# Designing a minibinder against RimP

A leucine stands at the start of a helix in ribosome maturation factor RimP from Actinomycetota, next to an aspartate and near an exposed β-strand. This surface is the site for a 72-residue minibinder. The structures here are models, so every effect on binding is a prediction, not a measurement.

Target sequence: MALVDNLNELLAPVIKASGLLLEEIKVIPVGRSRIISVIVDHEERNLNLDEVAASSRVISEILENYSQLGDNPFTLEVTSPGVDRPLVKAHQWKKNLGRLISIVKVDGEKLIGRLKSLDLDSALLEVKSGEVSILFSEIKRATVEIEFNRKDGDKR

Starting binder: MKIIIKFDGYEFELESDDGDEVVLARNKKNKKVVYYYPDNGGEDFNFPEEEREEVLKIAKKLLKLFGFKVEQ

Modelled complex:
């Protein structure tokens, strides 16, 4: 079993018990050392620094006692993606309902609209001319637009 | 062990070297660096002044979360 698979088995339950999502684990060799890269997120909101730091400490303690890493040194890298990354996974879309979304379609067409709702295979956006339903298969890239004067808290 | 936390365009690196802890903060947008040495209260900045206080608060908070002593 590959080390990444063992790390997923080890960390996923603890991260889930903390109410977080384990998005990805990578083991990246760097010379004689390794980087263990762990991406954490939340299903409904963006994490704040306190939450990322707390999860990092828990992960660190677990890995410090994990004998399958051996004696070779490693660096733990914990990342929480911000709002400015592309929307790819379903939870990323869901936690941004009501936000202004910038879309580039696979055919090159660009549009900006407010995310009103989600179906299994499509997103409903409010644009200048009304509402538009766009299939996820038609989207090349989607990102959240930053809005001034928005009262939107990332903590709680 | 070295720990790197990436959050909100910053990269915070925590390292324990033979009993001395160092927090190294990098702003990826401006590639600026701050060093904080908690054992002797030393600071080393090349951040804009308006960012220094916030980054230092974050660095001290990270050290406290990982159980290190922090001088006020």
């Amino acid at each position: 079993m590959a080390l990444v698979d063992n790390l997923n088995e080890l960390l996923a339950p603890v991260i889930k018990a903390s109410g977080l999502l384990l998005e990805e684990i990578k083991v990246i060799p760097v010379g004689r050392s390794r980087i263990i890269s762990v991406i954490v997120d939340h299903e409904e909101r963006n994490l704040n620094l306190d939450e990322v730091a707390a999860s990092s400490r828990v992960i660190s303690e677990i890995l410090e006692n994990y004998s399958q890493l051996g004696d070779n040194p490693f660096t733990l890298e914990v990342t929480s993606p911000g709002v400015d990354r592309p929307l790819v996974k379903a939870h990323q879309w869901k936690k941004n309902l009501g936000r202004l979304i910038s879309i580039v379609k696979v055919d090159g067409e660009k549009l900006i609209g407010r995310l009103k709702s989600l179906d299994l295979d499509s997103a409903l956006l409010e644009v200048k001319s009304g509402e538009v339903s766009i299939l996820f298969s038609e989207i090349k890239r989607a990102t959240v637009e930053i809005e001034f004067n928005r009262k939107d808290g990332d903590k709680r | 062990m070295k720990i790197i936390i990436k959050f909100d365009g910053y990269e915070f690196e925590l390292e324990s070297d033979d009993g001395d802890e160092v927090v190294l903060a990098r702003n990826k947008k401006n590639k600026k660096v701050v060093y904080y040495y908690p054992d002797n209260g030393g600071e080393d900045f090349n951040f804009p002044e308006e960012e220094r206080e916030e980054v230092l608060k974050i660095a001290k908070k990270l050290l406290k979360l990982f159980g290190f002593k922090v001088e006020q």

The binder's first strand pairs with the target strand around L76–S80, and its helix meets target L49–R57. Each variant is made from the running best and compared with it. Substitutions are always in the binder.

## The paired strand and its neighbors

What happens with F7Q, K61R and F66Q?

Result: The variant is predicted to bind worse. Binder F7 packs against target L47, N48, L49 and V52, K61 forms a salt bridge with target D50, and F66 lies on target S56 and R57. The variant has no reliable pose, but trading two aromatic rings for polar amides plausibly costs nonpolar contact.

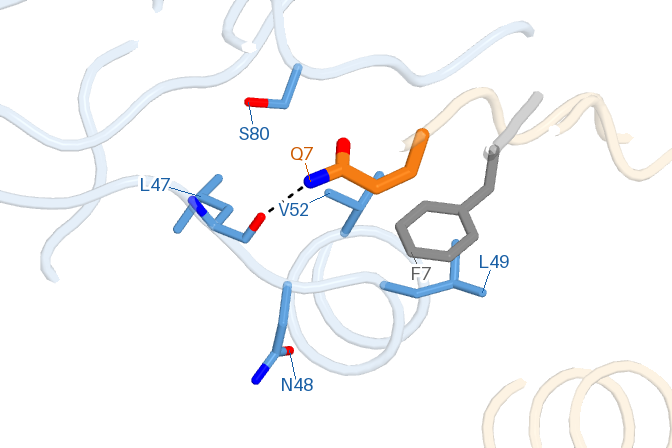
F7Q near target L47, N48, L49 and V52, with the old side chain gray, the new one orange and target residues blue. Here and below, any dashes link polar atoms that lie close in one sampled model; only those that persist from model to model count as bonds in the text.

How do I3H and I4R fare on the first strand?

Result: The pair is predicted to be tolerated, with little change, and is not kept. Binder R4 retains the backbone hydrogen bonds to target L76 and V78 and adds a salt bridge to target E77, for no net gain. H3, like the isoleucine it replaces, only grazes the target.

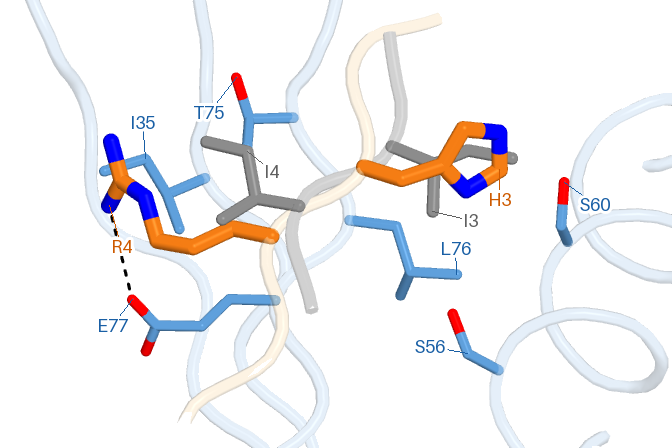
I3H and I4R beside target S56, S60, T75, L76 and E77.

What about F7R with L62F?

Result: Predicted binding is weaker. No dependable pose emerges. Arginine brings a charge to the largely nonpolar patch around target L49, a likely cost, though the variant also enlarges binder L62, which only brushes target A53.

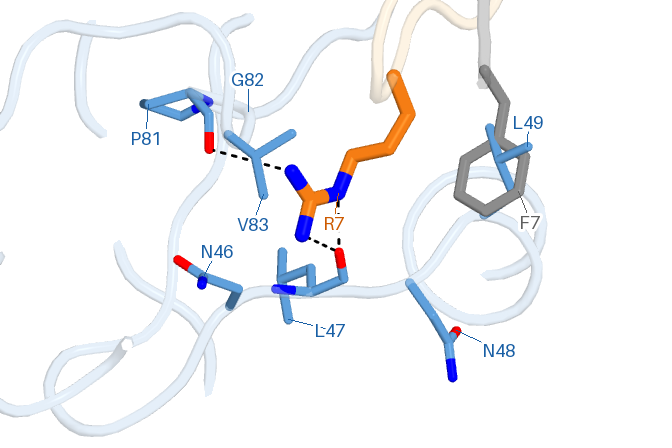
F7R near target L47, N48, L49 and V83.

What do I3Q and F7L do together?

Result: This variant comes out behind in the prediction, and its placement is uncertain. Binder I3 has little target contact to lose. Leucine keeps position 7 hydrophobic, so the patch at target L49 and V52 may need the ring's size or shape as well.

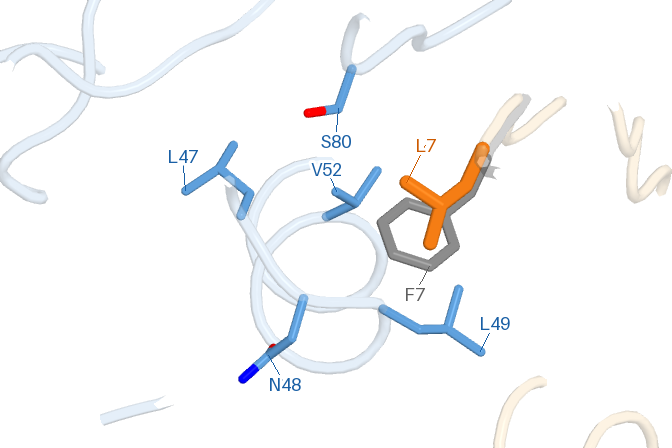
F7L, overlaid on the earlier design's pose, near target L47, L49 and V52.

And K6Y with L62Y?

Result: The pair is predicted to be severely damaging. Binder K6 pairs its backbone with target V78 and S80, packs on T79 and forms a salt bridge with E77. Tyrosine cannot supply that charge, and a second tyrosine may crowd position 62. Without a trustworthy pose, the causes cannot be separated.

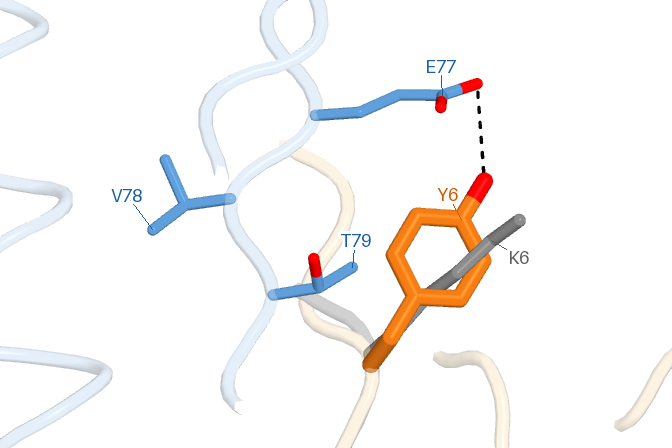
K6Y beside target E77, V78 and T79.

## The helix facing A53 and R57

What follows from I5V, E11D and L65F?

Result: Predicted binding is about the same, and the starting design remains the running best. Binder F65 packs on target A53, A54 and R57, and D11 no longer holds a negative charge near target E77. However, V5 loses the packing that I5 has on target A53 and S56, so gains and losses may cancel.

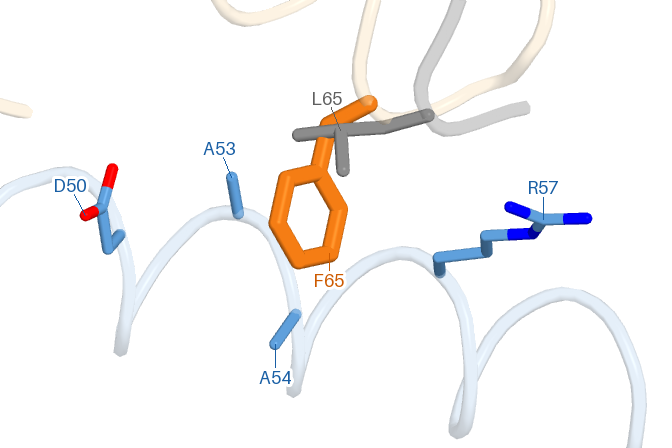
L65F near target D50, A53, A54 and R57.

How does the set F12Y, K29Q and L65M compare?

Result: It is predicted to bind better, and all three substitutions enter the running best. Binder M65 keeps the backbone hydrogen bond to target R57 and adds packing on A53, while binder L62 and F66 gain contact with target L49 and A53, respectively. Flexible methionine may fit this surface well. Positions 12 and 29 have no steady target contact, though indirect effects remain possible.

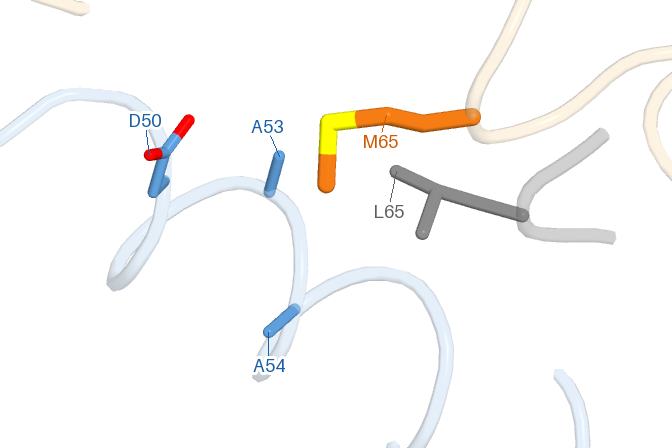
L65M near target D50, A53 and A54.

What is the effect of K28H and F66N?

Result: The pair is disfavored by the calculation. Binder N66 hydrogen-bonds to target S56 and the backbone of R57, but gives up the ring's packing on A53 and S56. H28 loses a faint contact with target D84, and binder I58 leaves target L49. The new bonds apparently do not make up for these losses.

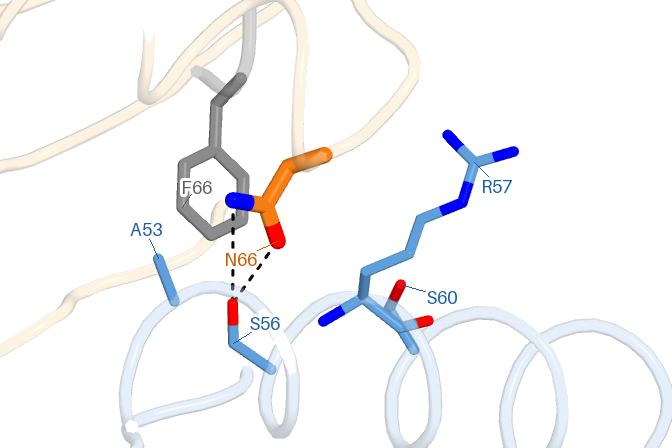
F66N beside target A53, S56, R57 and S60.

## Around L49, D50 and V83

Where do F7N, G9D and K69L lead?

Result: The variant is predicted to bind worse. Binder F7 packs on target N48, L49 and V52, whereas N7 only skims L49, and the pose shifts. L69 drops the lysine's contact with target R57, and D9 finds no steady partner. Removing the ring is again a likely cause.

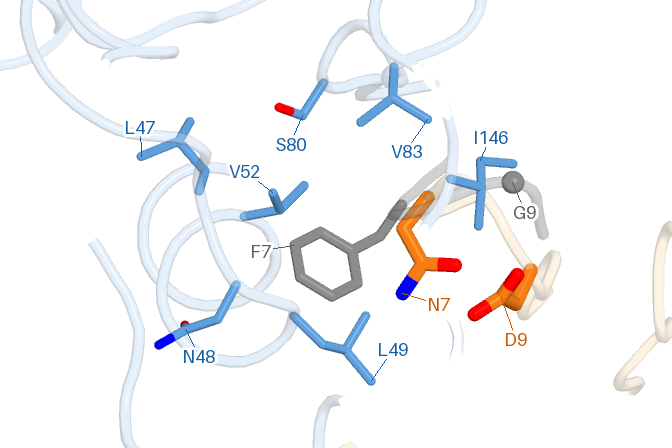
F7N and G9D near target L47, L49, V52 and V83.

What if I5T is combined with K61R?

Result: Predicted binding is much weaker, and the model cannot place the binder with confidence. Threonine shortens binder I5, which packs on target S56, and makes it polar. Arginine keeps the charge that K61 offers target D50, but changes its reach and geometry. Either could be responsible.

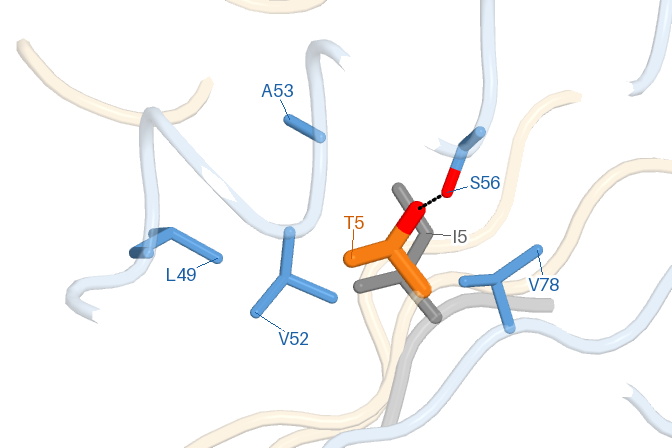
I5T near target V52, A53, S56 and V78.

How do D8E and I58Y perform?

Result: They come out behind in the prediction. Binder E8 reaches target V83, and Y58 adds target F148 to the existing contact with L49, while binder F66 loses target A53. The contacts do not clearly explain the decline.

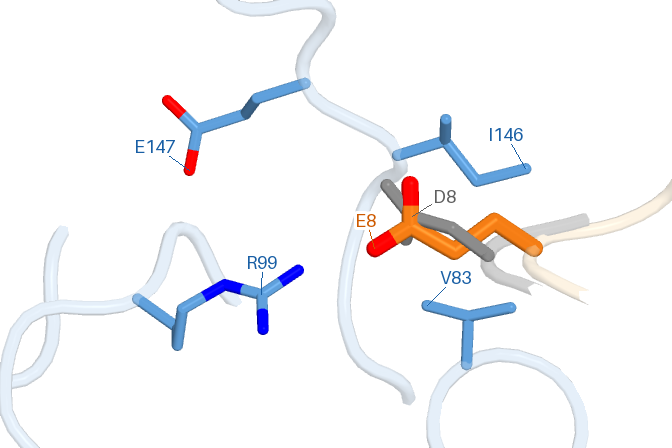
D8E near target V83, R99, I146 and E147.

## The binder helix and the adjoining strands

What comes of K57R with F66Y?

Result: The calculation disfavors this variant. Binder position 57 makes no steady target contact with either side chain. Y66 hydrogen-bonds to target S56 and the R57 backbone but loses packing on A53 and S56, much as N66 does. Binder L62 also leaves target L49, so lost packing may outweigh the polar gains.

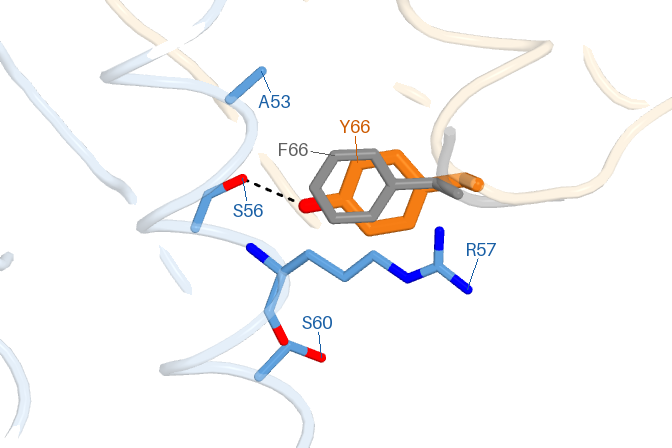
F66Y beside target A53, S56, R57 and S60.

What happens under I58L and K61A?

Result: The variant is predicted to bind far worse, with no reliable pose. Alanine cannot form binder K61's salt bridge with target D50, and leucine reshapes a side chain that rests on target L49. Losing the charge pair is a plausible cause, though it is not tested alone.

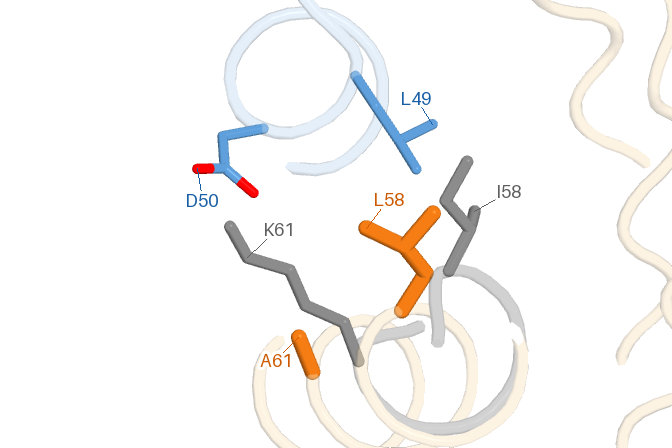
I58L and K61A beside target L49 and D50.

What about I5A, E50M and M65A?

Result: The set is predicted to be highly damaging, and its binding mode is unresolved. Binder I5 and M65 pack on target S56 and A53, respectively, and alanines probably leave gaps against that helix. Binder E50 has no steady target contact to lose.

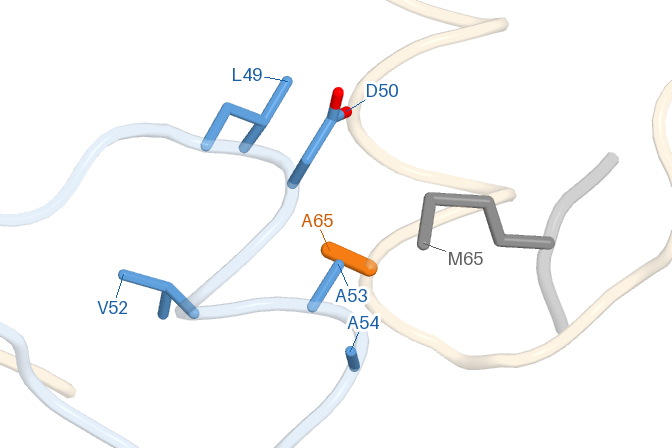
M65A, overlaid on the earlier design's pose, near target D50, A53 and A54.

How do G9F and L62F fare?

Result: Predicted binding is weaker. Binder F9 packs on target V83 and I146, and F62 adds target A53 to its contact with L49, while binder F66 loses A53. Contacts alone do not account for this. Replacing a loop glycine may strain the binder, or the ring at 62 may crowd its neighbors.

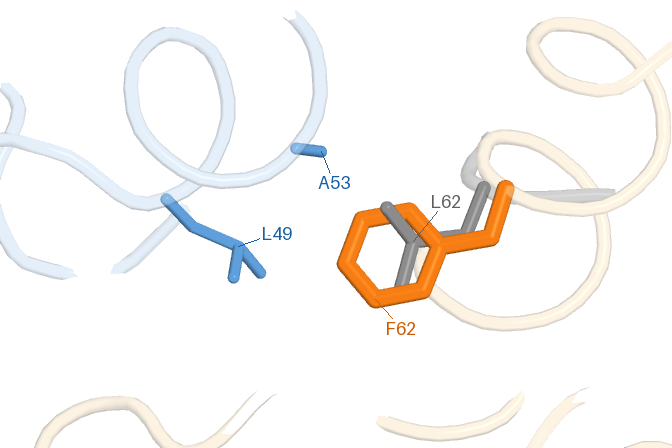
L62F beside target L49 and A53.

What do Y10Q and F66S bring?

Result: The variant is predicted to bind far better and becomes the running best. Binder S66 trades the ring's packing on target A53, S56 and R57 for a hydrogen bond to S56. Binder I5 moves from target S56 to V52, Y12 reaches target L49, and K61 regains packing on target D50, while M1 loses target S60 and F74.

N66 and Y66 also bond to target S56, so that bond alone is an unlikely explanation. Serine's small size may let the binder settle differently. Q10 makes no steady target contact, but its share of the gain is unknown.

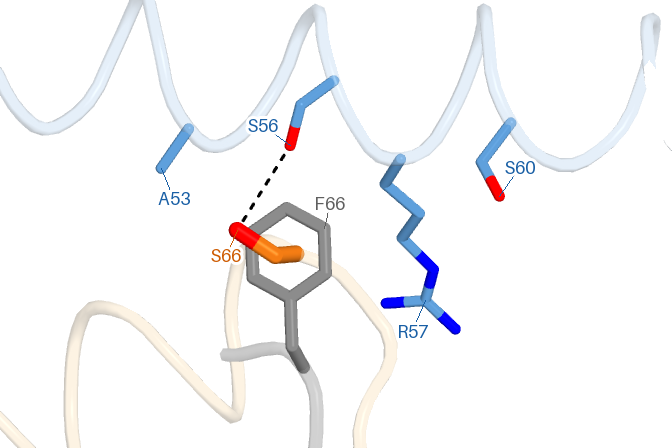
F66S beside target A53, S56, R57 and S60.

## The whole interface

The best design overall carries Y10Q, F12Y, K29Q, L65M and F66S. It is predicted to bind far better than the start, and its interface is modeled with confidence.

Final binder: MKIIIKFDGQEYELESDDGDEVVLARNKQNKKVVYYYPDNGGEDFNFPEEEREEVLKIAKKLLKMSGFKVEQ

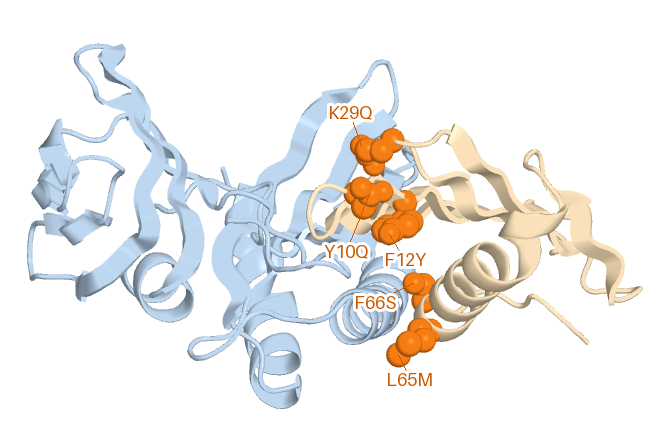
The final complex, with the target pale blue, the binder pale orange and side chains that differ from the start as orange spheres.

## What RimP wants from a binder

The predictions favor a strand whose positions 2, 4 and 6 pair through the backbone with target L76, V78 and S80, with lysine at 6 meeting target E77. They favor hydrophobic cover around target L49, V52 and A53, supplied by binder I5, F7, Y12 and L62. On the binder helix, they favor K61 and M65 against target D50, and a small polar serine at 66 facing target S56.

Because substitutions come in groups, the warnings are inferences. The calculation disfavors every variant that replaces F7, K6 or K61, puts an aromatic ring at 62, or reduces I5 to threonine or alanine. Variants with glutamine, asparagine or tyrosine at 66 also fall behind, and reaching toward target V83, I146 or F148 brings no predicted benefit.